Designing a minibinder for a Halioxenophilus UPF0102 protein

An isoleucine sits on a helix of the UPF0102 protein GCM10025791_07840 from Halioxenophilus, an oily side chain with an arginine for a neighbor. That helix, nearby strands and loops, and a second helical patch make up the target site for a 72-residue minibinder.

Target sequence: MSLIKRFGLRRKAPVDTEVDTIKTGAQAEEFACHYLIRHKHTIVDRNWRCRRGEIDIIAKAPDSLIFVEVKFRSRQDYGTASEMVSASKQAKLINAAQHYLAKHPRYLNQPCRFDLFALQYDTNQTLQINWLKNAFTTS

Starting binder: DEKEYVMEKLDSLIDFMKELLEEGGKLSEKKLKELRDQFEYIISMLKKFGDKKAIKKYKKKFNKVMKKLEAQ

The predicted pose of the binder on its target:
């Protein structure tokens, strides 16, 4: 299933109809939620915060709980949309996830992972979607 | 089949909601809205197949569990 409309034609309405132009982080987050749902995930929570960090999306697959960071860039300034999560951001995400798990013990027996969901428009104004699973680990 | 794939998503959401109901406790309005938004998104995909009977079935299932969640 493709979430990116293939721009081979300059004026066909069906190519445009499903994807609104993303301009904000909130719109990118909503897009990411819908994408995850289409890929057999259930959204457990959004914009979950604690004192030491925040998590954009918490999602559940049949066999795992996923903590998702959403990145949106309106233009490609780098060679890759899968930019690494900084060590500082990783620490904040790990701390927030640990706090979340402490408050929701029903997930204690589920594997957990940290994903990066990167959205970026290329030079042709085509939305590129990079869902990097296991973007970092907690070891 | 694509229709069956969509129905699987509805089943998964409803199963998750039943898990929340069994856990107990009051859900925030934010959480209730997120469940409704997810349902509306998935049901919109099912509507594209024109199966009014399936749509009615899943709306009934969703509403039954949602009412119980709201009543906690």
């Amino acid at each position: 299933m493709s979430l990116i409309k293939r721009f081979g034609l300059r004026r066909k309405a069906p190519v445009d109809t499903e994807v609104d132009t993303i301009k904000t982080g909130a719109q990118a987050e909503e897009f990411a939620c819908h994408y995850l749902i289409r890929h057999k995930h259930t959204i457990v929570d959004r914009n979950w915060r604690c004192r030491r960090g925040e998590i954009d999306i918490i999602a559940k697959a049949p066999d795992s709980l996923i903590f998702v960071e959403v990145k949106f860039r309106s233009r490609q300034d780098y060679g890759t949309a899968s930019e690494m999560v900084s060590a500082s951001k990783q620490a904040k995400l790990i701390n927030a996830a640990q706090h979340y798990l402490a408050k929701h013990p029903r997930y204690l027996n589920q594997p957990c992972r940290f994903d990066l969901f990167a959205l970026q428009y290329d030079t042709n104004q085509t939305l590129q979607i990079n869902w990097l699973k296991n973007a970092f680990t907690t070891s | 089949d694509e229709k069956e794939y969509v129905m699987e998503k509805l089943d998964s959401l409803i199963d998750f909601m039943k898990e929340l109901l069994e856990e107990g406790g009051k859900l925030s309005e934010k959480k209730l809205k997120e469940l409704r938004d997810q349902f509306e998104y998935i049901i919109s995909m099912l509507k594209k197949f024109g199966d009014k009977k399936a749509i009615k079935k899943y709306k009934k299932k969703f509403n039954k569990v949602m009412k119980k969640l709201e009543a906690q």

All structures and binding changes here come from a computer model's assessment of predicted interfaces, and none is measured. Each round makes replacements in the binder and compares the result with the template, the best design so far.

Round 1. Problem: What does K31Q do in the binder's second helix? Solution: It is predicted to diminish binding. Binder Lys31 forms a salt bridge with target Asp45 and a hydrogen bond to the backbone of target Val44. Glutamine gives up the positive charge, a plausible cause, although the variant's position on the target is uncertain. The template stays.

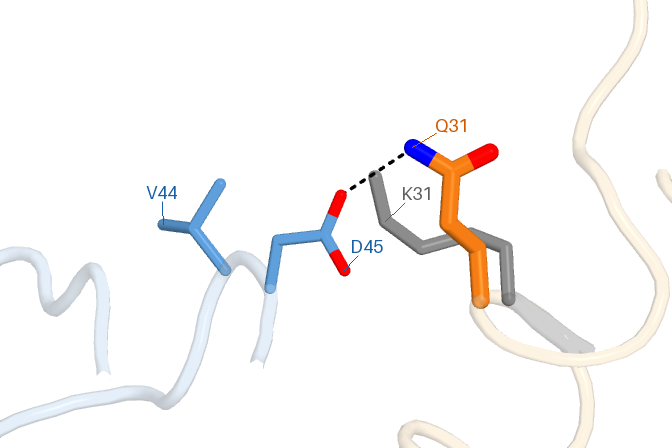
K31Q near target Val44 and Asp45, with the old side chain in gray, the new one in orange and target residues in blue. Only one of the repeated predictions is pictured each time, with dashes for its possible hydrogen bonds; the discussion ignores those that don't recur across predictions.

Round 2. Problem: How does E23A fare in the first helix? Solution: Predicted affinity is much lower, so the template is unchanged. Binder Glu23 lies against target Arg106 and pairs with its charge. Alanine has neither the reach nor the acid group, which probably explains the loss, but the variant cannot be placed reliably.

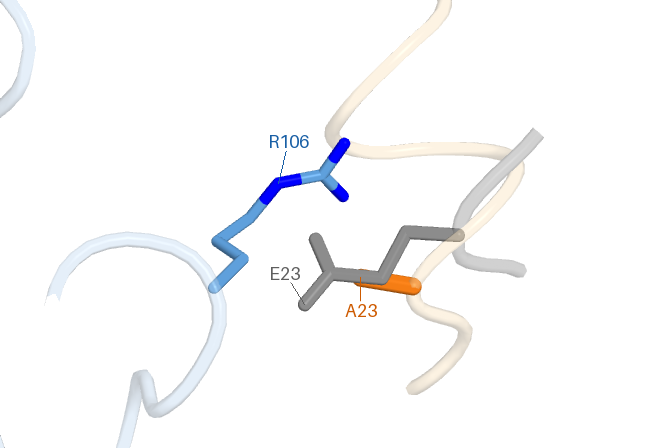
E23A beside target Arg106.

Round 3. Problem: What follows from E19R and L20Q, neighbors in the first helix? Solution: Predicted binding is far weaker, and both are dropped. Binder Glu19 makes a salt bridge with target Lys60, while binder Leu20 only grazes target Arg106. An arginine facing these positive residues may be repelled, though the binding arrangement is unclear and the replacements are not tested separately.

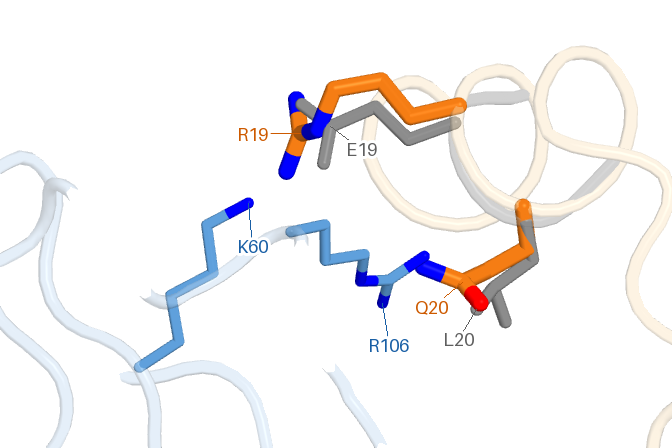
E19R and L20Q laid onto the template's pose, with target Lys60 and Arg106.

Round 4. Problem: What about E8R with Q38M, one in each helix? Solution: The pair is predicted to impair binding severely and is discarded. Binder Glu8 pairs with target Lys40. Binder Gln38 rests against target Ile37 and Ile43 and hydrogen-bonds to the latter's backbone. Reversing the charge or losing the amide could each be costly, and no dependable structure emerges to tell them apart.

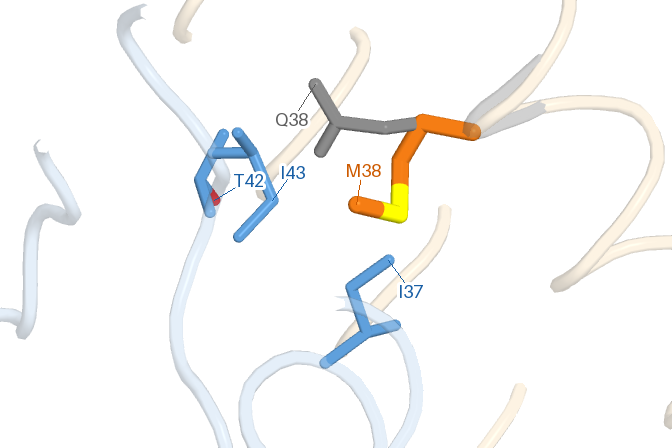
Q38M laid onto the template's pose, with target Ile37, Thr42 and Ile43.

Round 5. Problem: How does the second helix respond to K30D and Y41W? Solution: Predicted affinity falls sharply, and the template stands. Binder Lys30 donates a hydrogen bond to the backbone of target Arg46. Binder Tyr41 covers target His34, Ile37 and Arg38, hydrogen-bonding to the arginine. Aspartate cannot act as that donor and tryptophan may be too bulky, but with the variant's placement in doubt, both explanations are tentative.

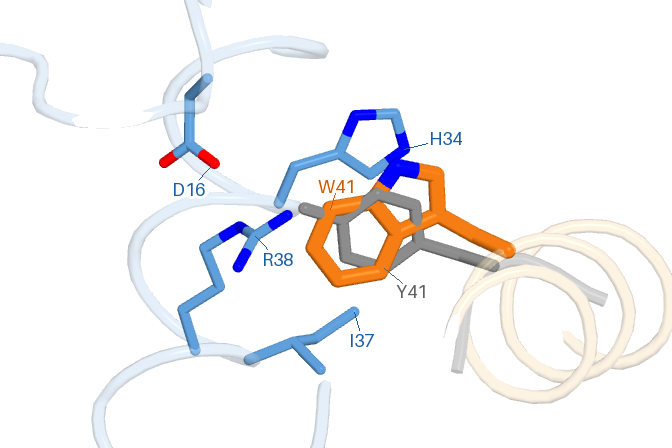
Y41W with target Asp16, His34, Ile37 and Arg38.

Round 6. Problem: What happens with arginines from E19R and K31R? Solution: Together they are predicted to be very harmful, and neither is kept. Position 31 retains the positive charge that suits target Asp45, whereas position 19 again turns positive opposite target Lys60. That reversal is the more natural suspect, though the uncertain structure cannot clear K31R.

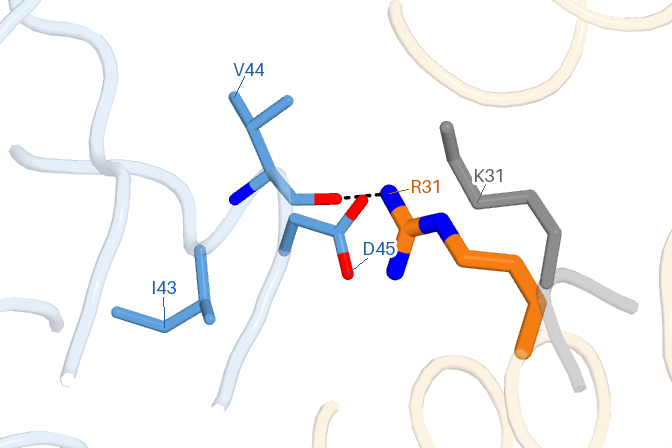
K31R with target Ile43, Val44 and Asp45.

Round 7. Problem: What do the aromatic replacements K9Y and L20F bring to the first helix? Solution: Predicted binding is much weaker, leaving the template as it is. Binder Lys9 lies along target Ile37 and Arg38, and binder Leu20 hardly meets the target. The rings might disturb the interface or the binder's own packing, but the model settles on no clear arrangement and the cause remains open.

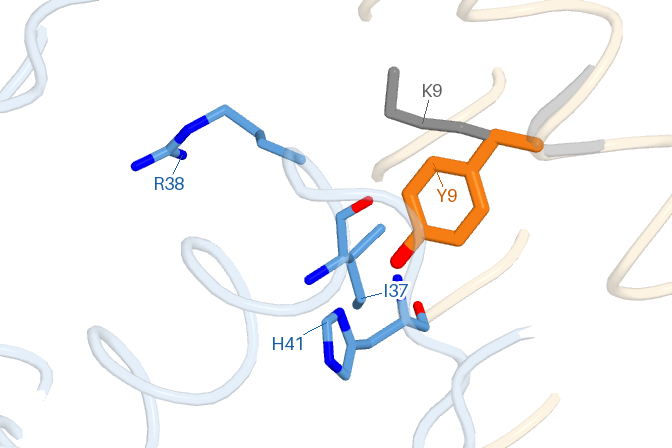
K9Y laid onto the template's pose, with target Ile37, Arg38 and His41.

Round 8. Problem: What is the effect of E34N and K48Q in the second helix? Solution: They are predicted to boost binding greatly, and both enter the template. Binder Glu34 leans on target Arg46 but sits close to the like charge of target Asp45. Neutral Asn34 instead hydrogen-bonds to the backbone of target Ile43, and binder Lys30 gains a bond to the backbone of target Asn47. Trading repulsion for a hydrogen bond is a likely explanation. Position 48 makes no lasting target contact before or after, though its share is not isolated.

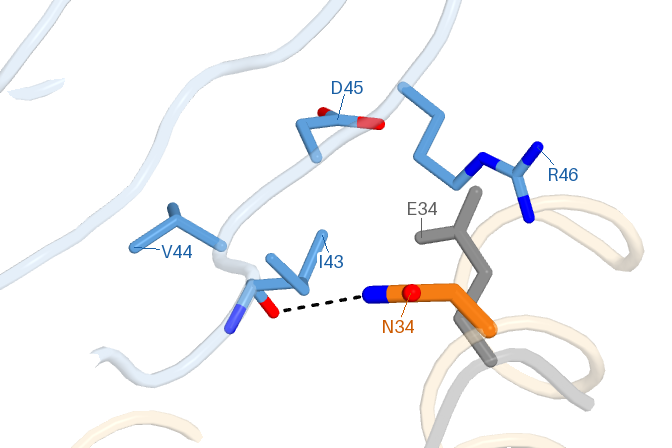
E34N with target Ile43, Val44, Asp45 and Arg46.

Round 9. Problem: How does F16V play out in the first helix? Solution: Predicted affinity is lower, so phenylalanine stays. The ring of binder Phe16 spans target Thr42 and Val44, while valine reaches only Thr42. The binder shifts, bringing its Glu23 against target His104 and its Asn34 against target Arg46. These new contacts apparently fail to make up for the lost hydrophobic coverage.

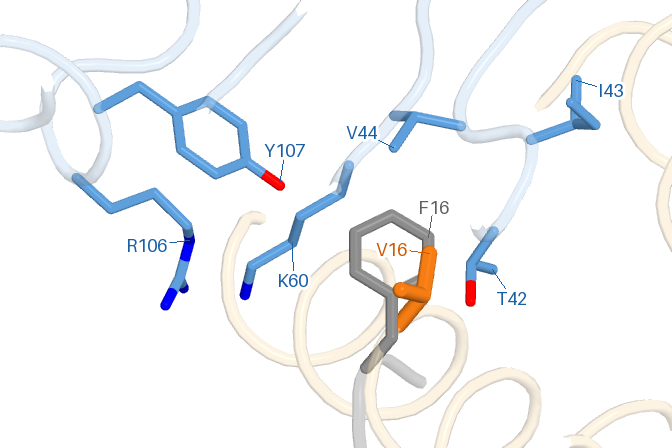
F16V with target Thr42, Ile43, Val44, Lys60, Arg106 and Tyr107.

Round 10. Problem: What does Y41R do in the second helix? Solution: It is predicted to diminish binding drastically and is set aside. Binder Tyr41 offers a flat ring to target His34, Ile37 and Arg38. Arginine substitutes a flexible chain and puts a positive charge near Arg38, probably a poor match, although where this variant sits is unresolved.

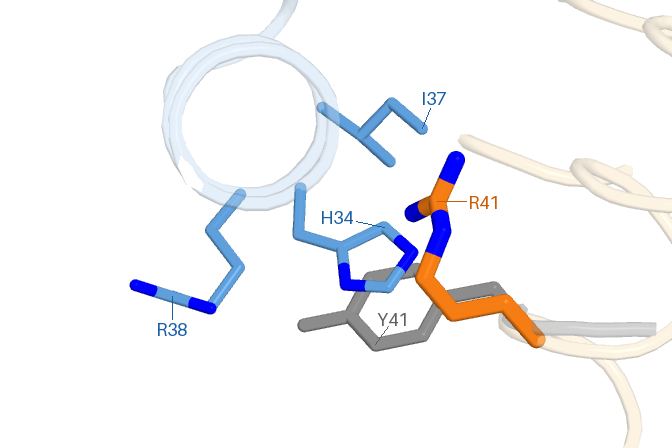
Y41R laid onto the template's pose, with target His34, Ile37 and Arg38.

Round 11. Problem: And Y41S, at the same position? Solution: Predicted binding is far weaker, and tyrosine remains. Serine keeps a hydroxyl but is too short to cover the same stretch of target helix. Its modelled placement is unreliable, yet the result suggests that the ring's size and shape matter.

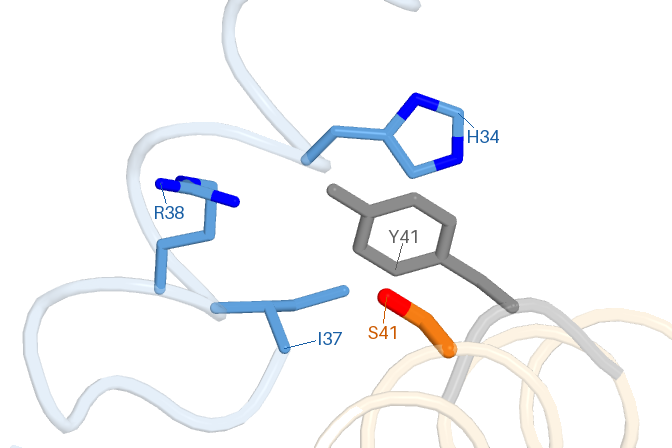
Y41S with target His34, Ile37 and Arg38.

Round 12. Problem: What comes of E19I in the first helix? Solution: This replacement is predicted to be very harmful, and the template holds. In the current template, binder Glu19 forms salt bridges with target Lys60 and Arg106. Isoleucine can pair with neither. Although the variant's structure is doubtful, this suggests that removing the acid is costly even without a charge reversal.

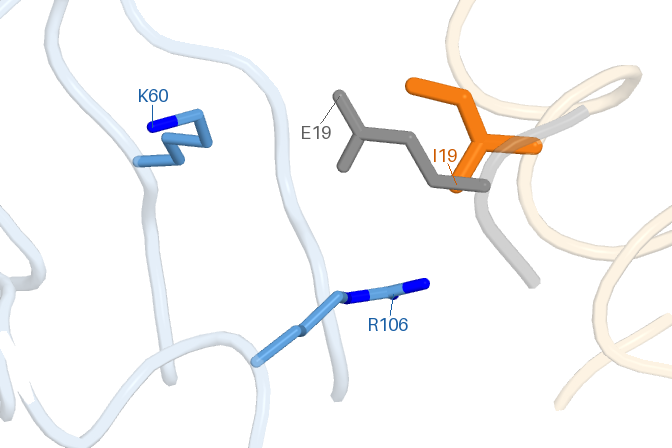
E19I with target Lys60 and Arg106.

Round 13. Problem: How do the amides E19Q and K31N perform? Solution: They are predicted to impair binding and are not carried forward. Binder Gln19 loses the glutamate's salt bridges and merely brushes target Lys60. Binder Asn31 holds target Asp45 by a hydrogen bond in place of a salt bridge. Binder Lys30 picks up a bridge to Asp45 and binder Glu23 settles against target Arg106, but these seem insufficient compensation.

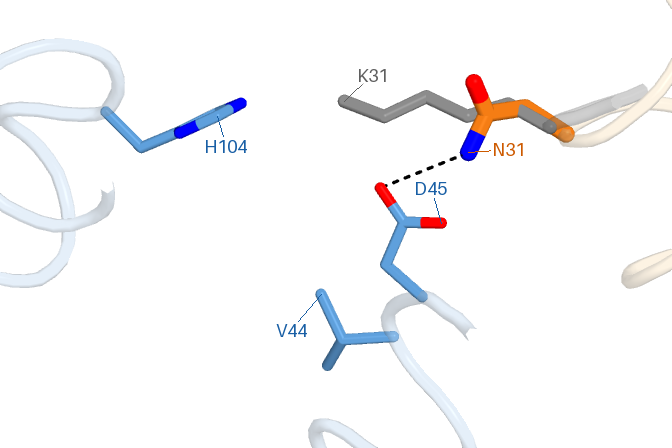
K31N with target Val44, Asp45 and His104.

Round 14. Problem: What changes with E2T, in the binder's opening loop, and E23D? Solution: Predicted affinity is higher, and both join the template. Binder Asp23 preserves the salt bridge to target Arg106 with a shorter side chain, while position 2 has no consistent target contact in either form. The contacts do not explain the gain, and neither replacement can claim it alone.

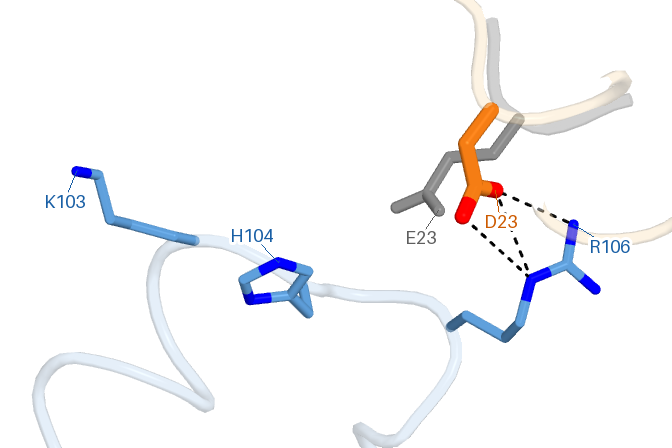
E23D with target Lys103, His104 and Arg106.

Round 15. Problem: What is the result of Q38A and Q48A in the second helix? Solution: Predicted affinity drops steeply, so both glutamines stay. Alanine cannot reproduce binder Gln38's hydrogen bond to the backbone of target Ile43 and offers less surface to target Ile37. Binder Gln48 has no regular partner on the target, making position 38 the likelier cause, though the replacements are combined and the structure is uncertain.

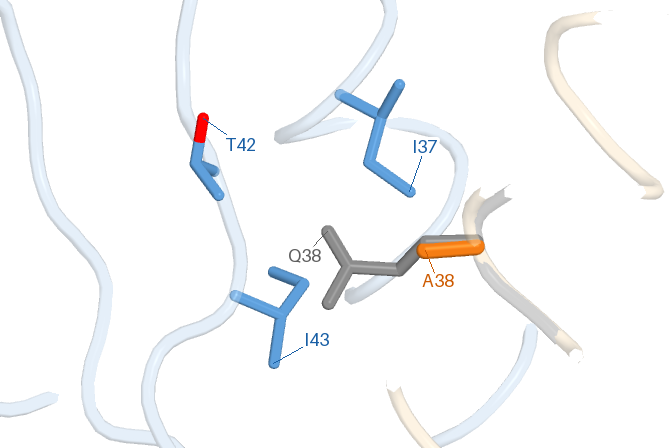
Q38A laid onto the template's pose, with target Ile37, Thr42 and Ile43.

Round 16. Problem: How does K9L fare in the first helix? Solution: It is predicted to improve binding and becomes part of the template. Binder Lys9 rests on target Ile37 and Arg38, whereas leucine nestles against Ile37 and Lys40. Binder Met45 also gains contact with target Arg38. Leucine plausibly suits the oily isoleucine while removing a positive charge from an already positive neighborhood.

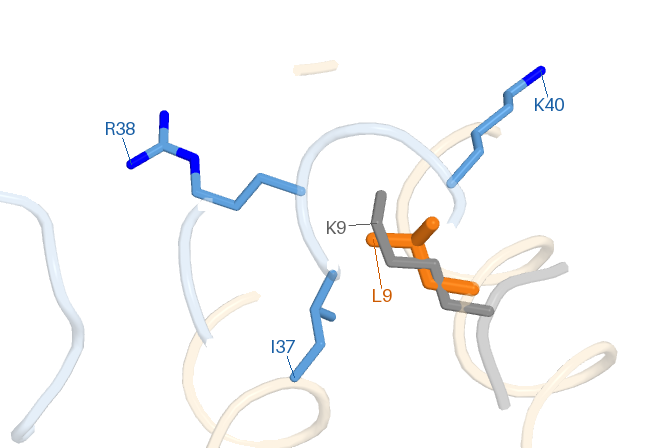
K9L with target Ile37, Arg38 and Lys40.

Round 17. Problem: What do L9Y and E19Q do in the first helix? Solution: Predicted binding is weaker, and the template is retained. Binder Tyr9 lies against target Ile37 and Arg38 and hydrogen-bonds to the Arg38 backbone, but binder Tyr5 loses its own bond there. Binder Gln19 forfeits the salt bridge to target Lys60, only skimming it and target Arg106. Either change could account for the decline.

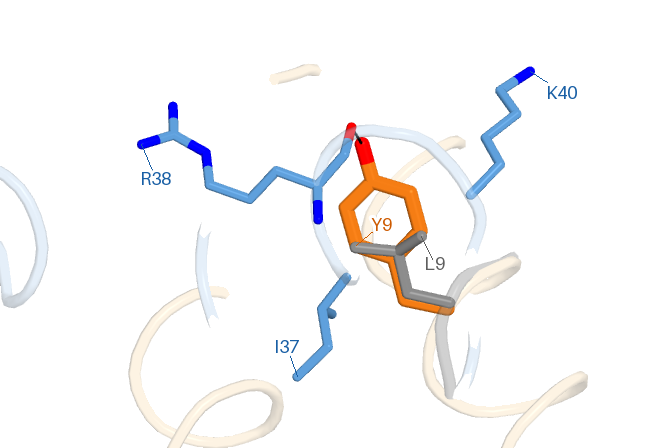
L9Y with target Ile37, Arg38 and Lys40.

Round 18. Problem: What about S12G with E19D, also in the first helix? Solution: The pair is predicted to be harmless but no help, so it is not adopted. Position 12 scarcely touches target Thr42 either way. Binder Asp19 leaves target Lys60 for Arg106, making a salt bridge and a hydrogen bond through its own backbone. Binder Glu22 also pairs with Arg106, while binder Leu9 loses contact with target Ile37. Gains and losses appear to cancel.

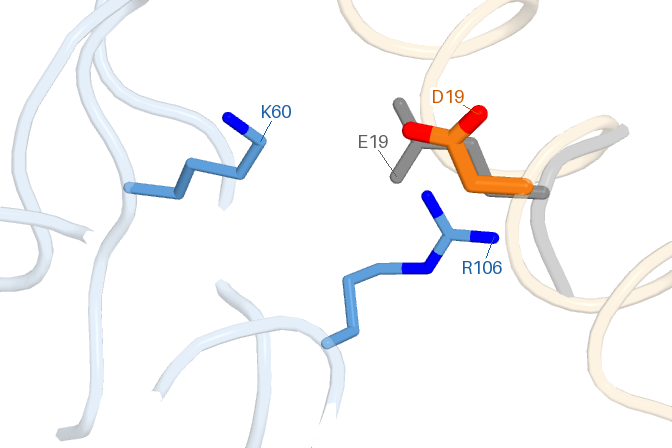
E19D with target Lys60 and Arg106.

Round 19. Problem: What is the effect of E8M together with Y41S? Solution: They are predicted to diminish binding greatly, and both are dropped. Binder Met8 still touches target Lys40 but cannot form the salt bridge. Binder Ser41 loses tyrosine's hold on target His34, Ile37 and Arg38, and binder Leu9 slips off Ile37. Y41S alone was predicted to be very harmful, so it may explain much of this result.

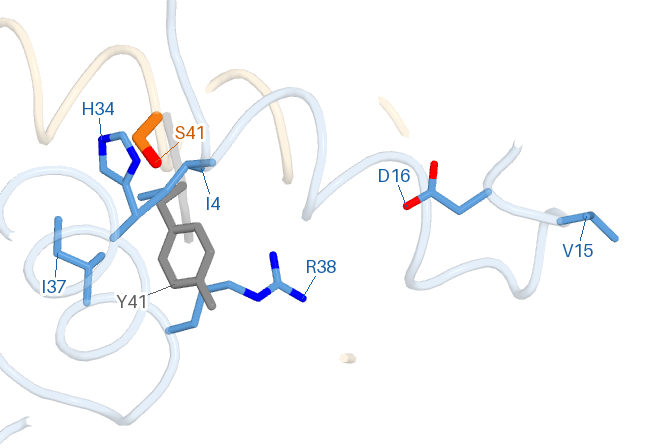
Y41S with target Ile4, Val15, Asp16, His34, Ile37 and Arg38.

The best design is the template from round 16, carrying E2T, K9L, E23D, E34N and K48Q. Its predicted binding is far stronger than the starting binder's, and its interface is modelled with confidence.

Final binder: DTKEYVMELLDSLIDFMKELLEDGGKLSEKKLKNLRDQFEYIISMLKQFGDKKAIKKYKKKFNKVMKKLEAQ

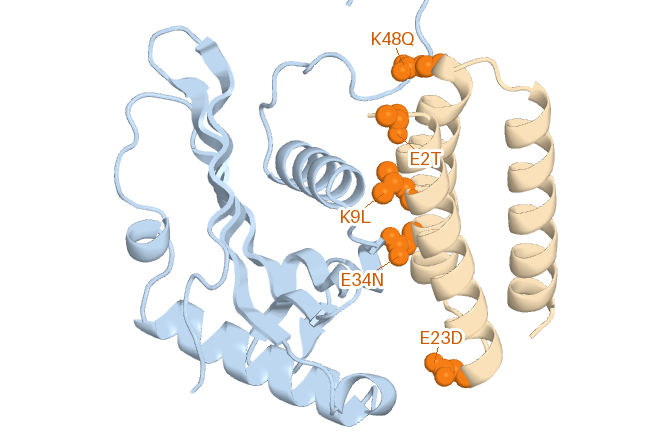
The final complex, with the target in pale blue, the binder in pale orange and side chains that differ from the start as orange spheres.

So what does this target want? The predictions favor hydrophobic coverage of its Ile37 and the surrounding helix, with tyrosine at binder position 41 and leucine at 9, supported in the final model by Ile42 and Met45. Over target Thr42 and Val44, they prefer the broad ring of binder Phe16 to valine. The backbone of target Ile43 appears to suit amide side chains, supplied by binder Asn34 and Gln38.

Around those contacts, the predictions favor complementary charges: acids at binder positions 19 and 23 for target Lys60 and Arg106, and lysine at 31 for target Asp45. Binder Glu8, facing target Lys40, and binder Lys30, near target Asp45, also look worth keeping, though both were replaced only in combinations. The changes to avoid, on this computed evidence, are neutralizing or reversing those charges, placing an acid beside target Asp45, and giving up the rings at binder positions 16 and 41.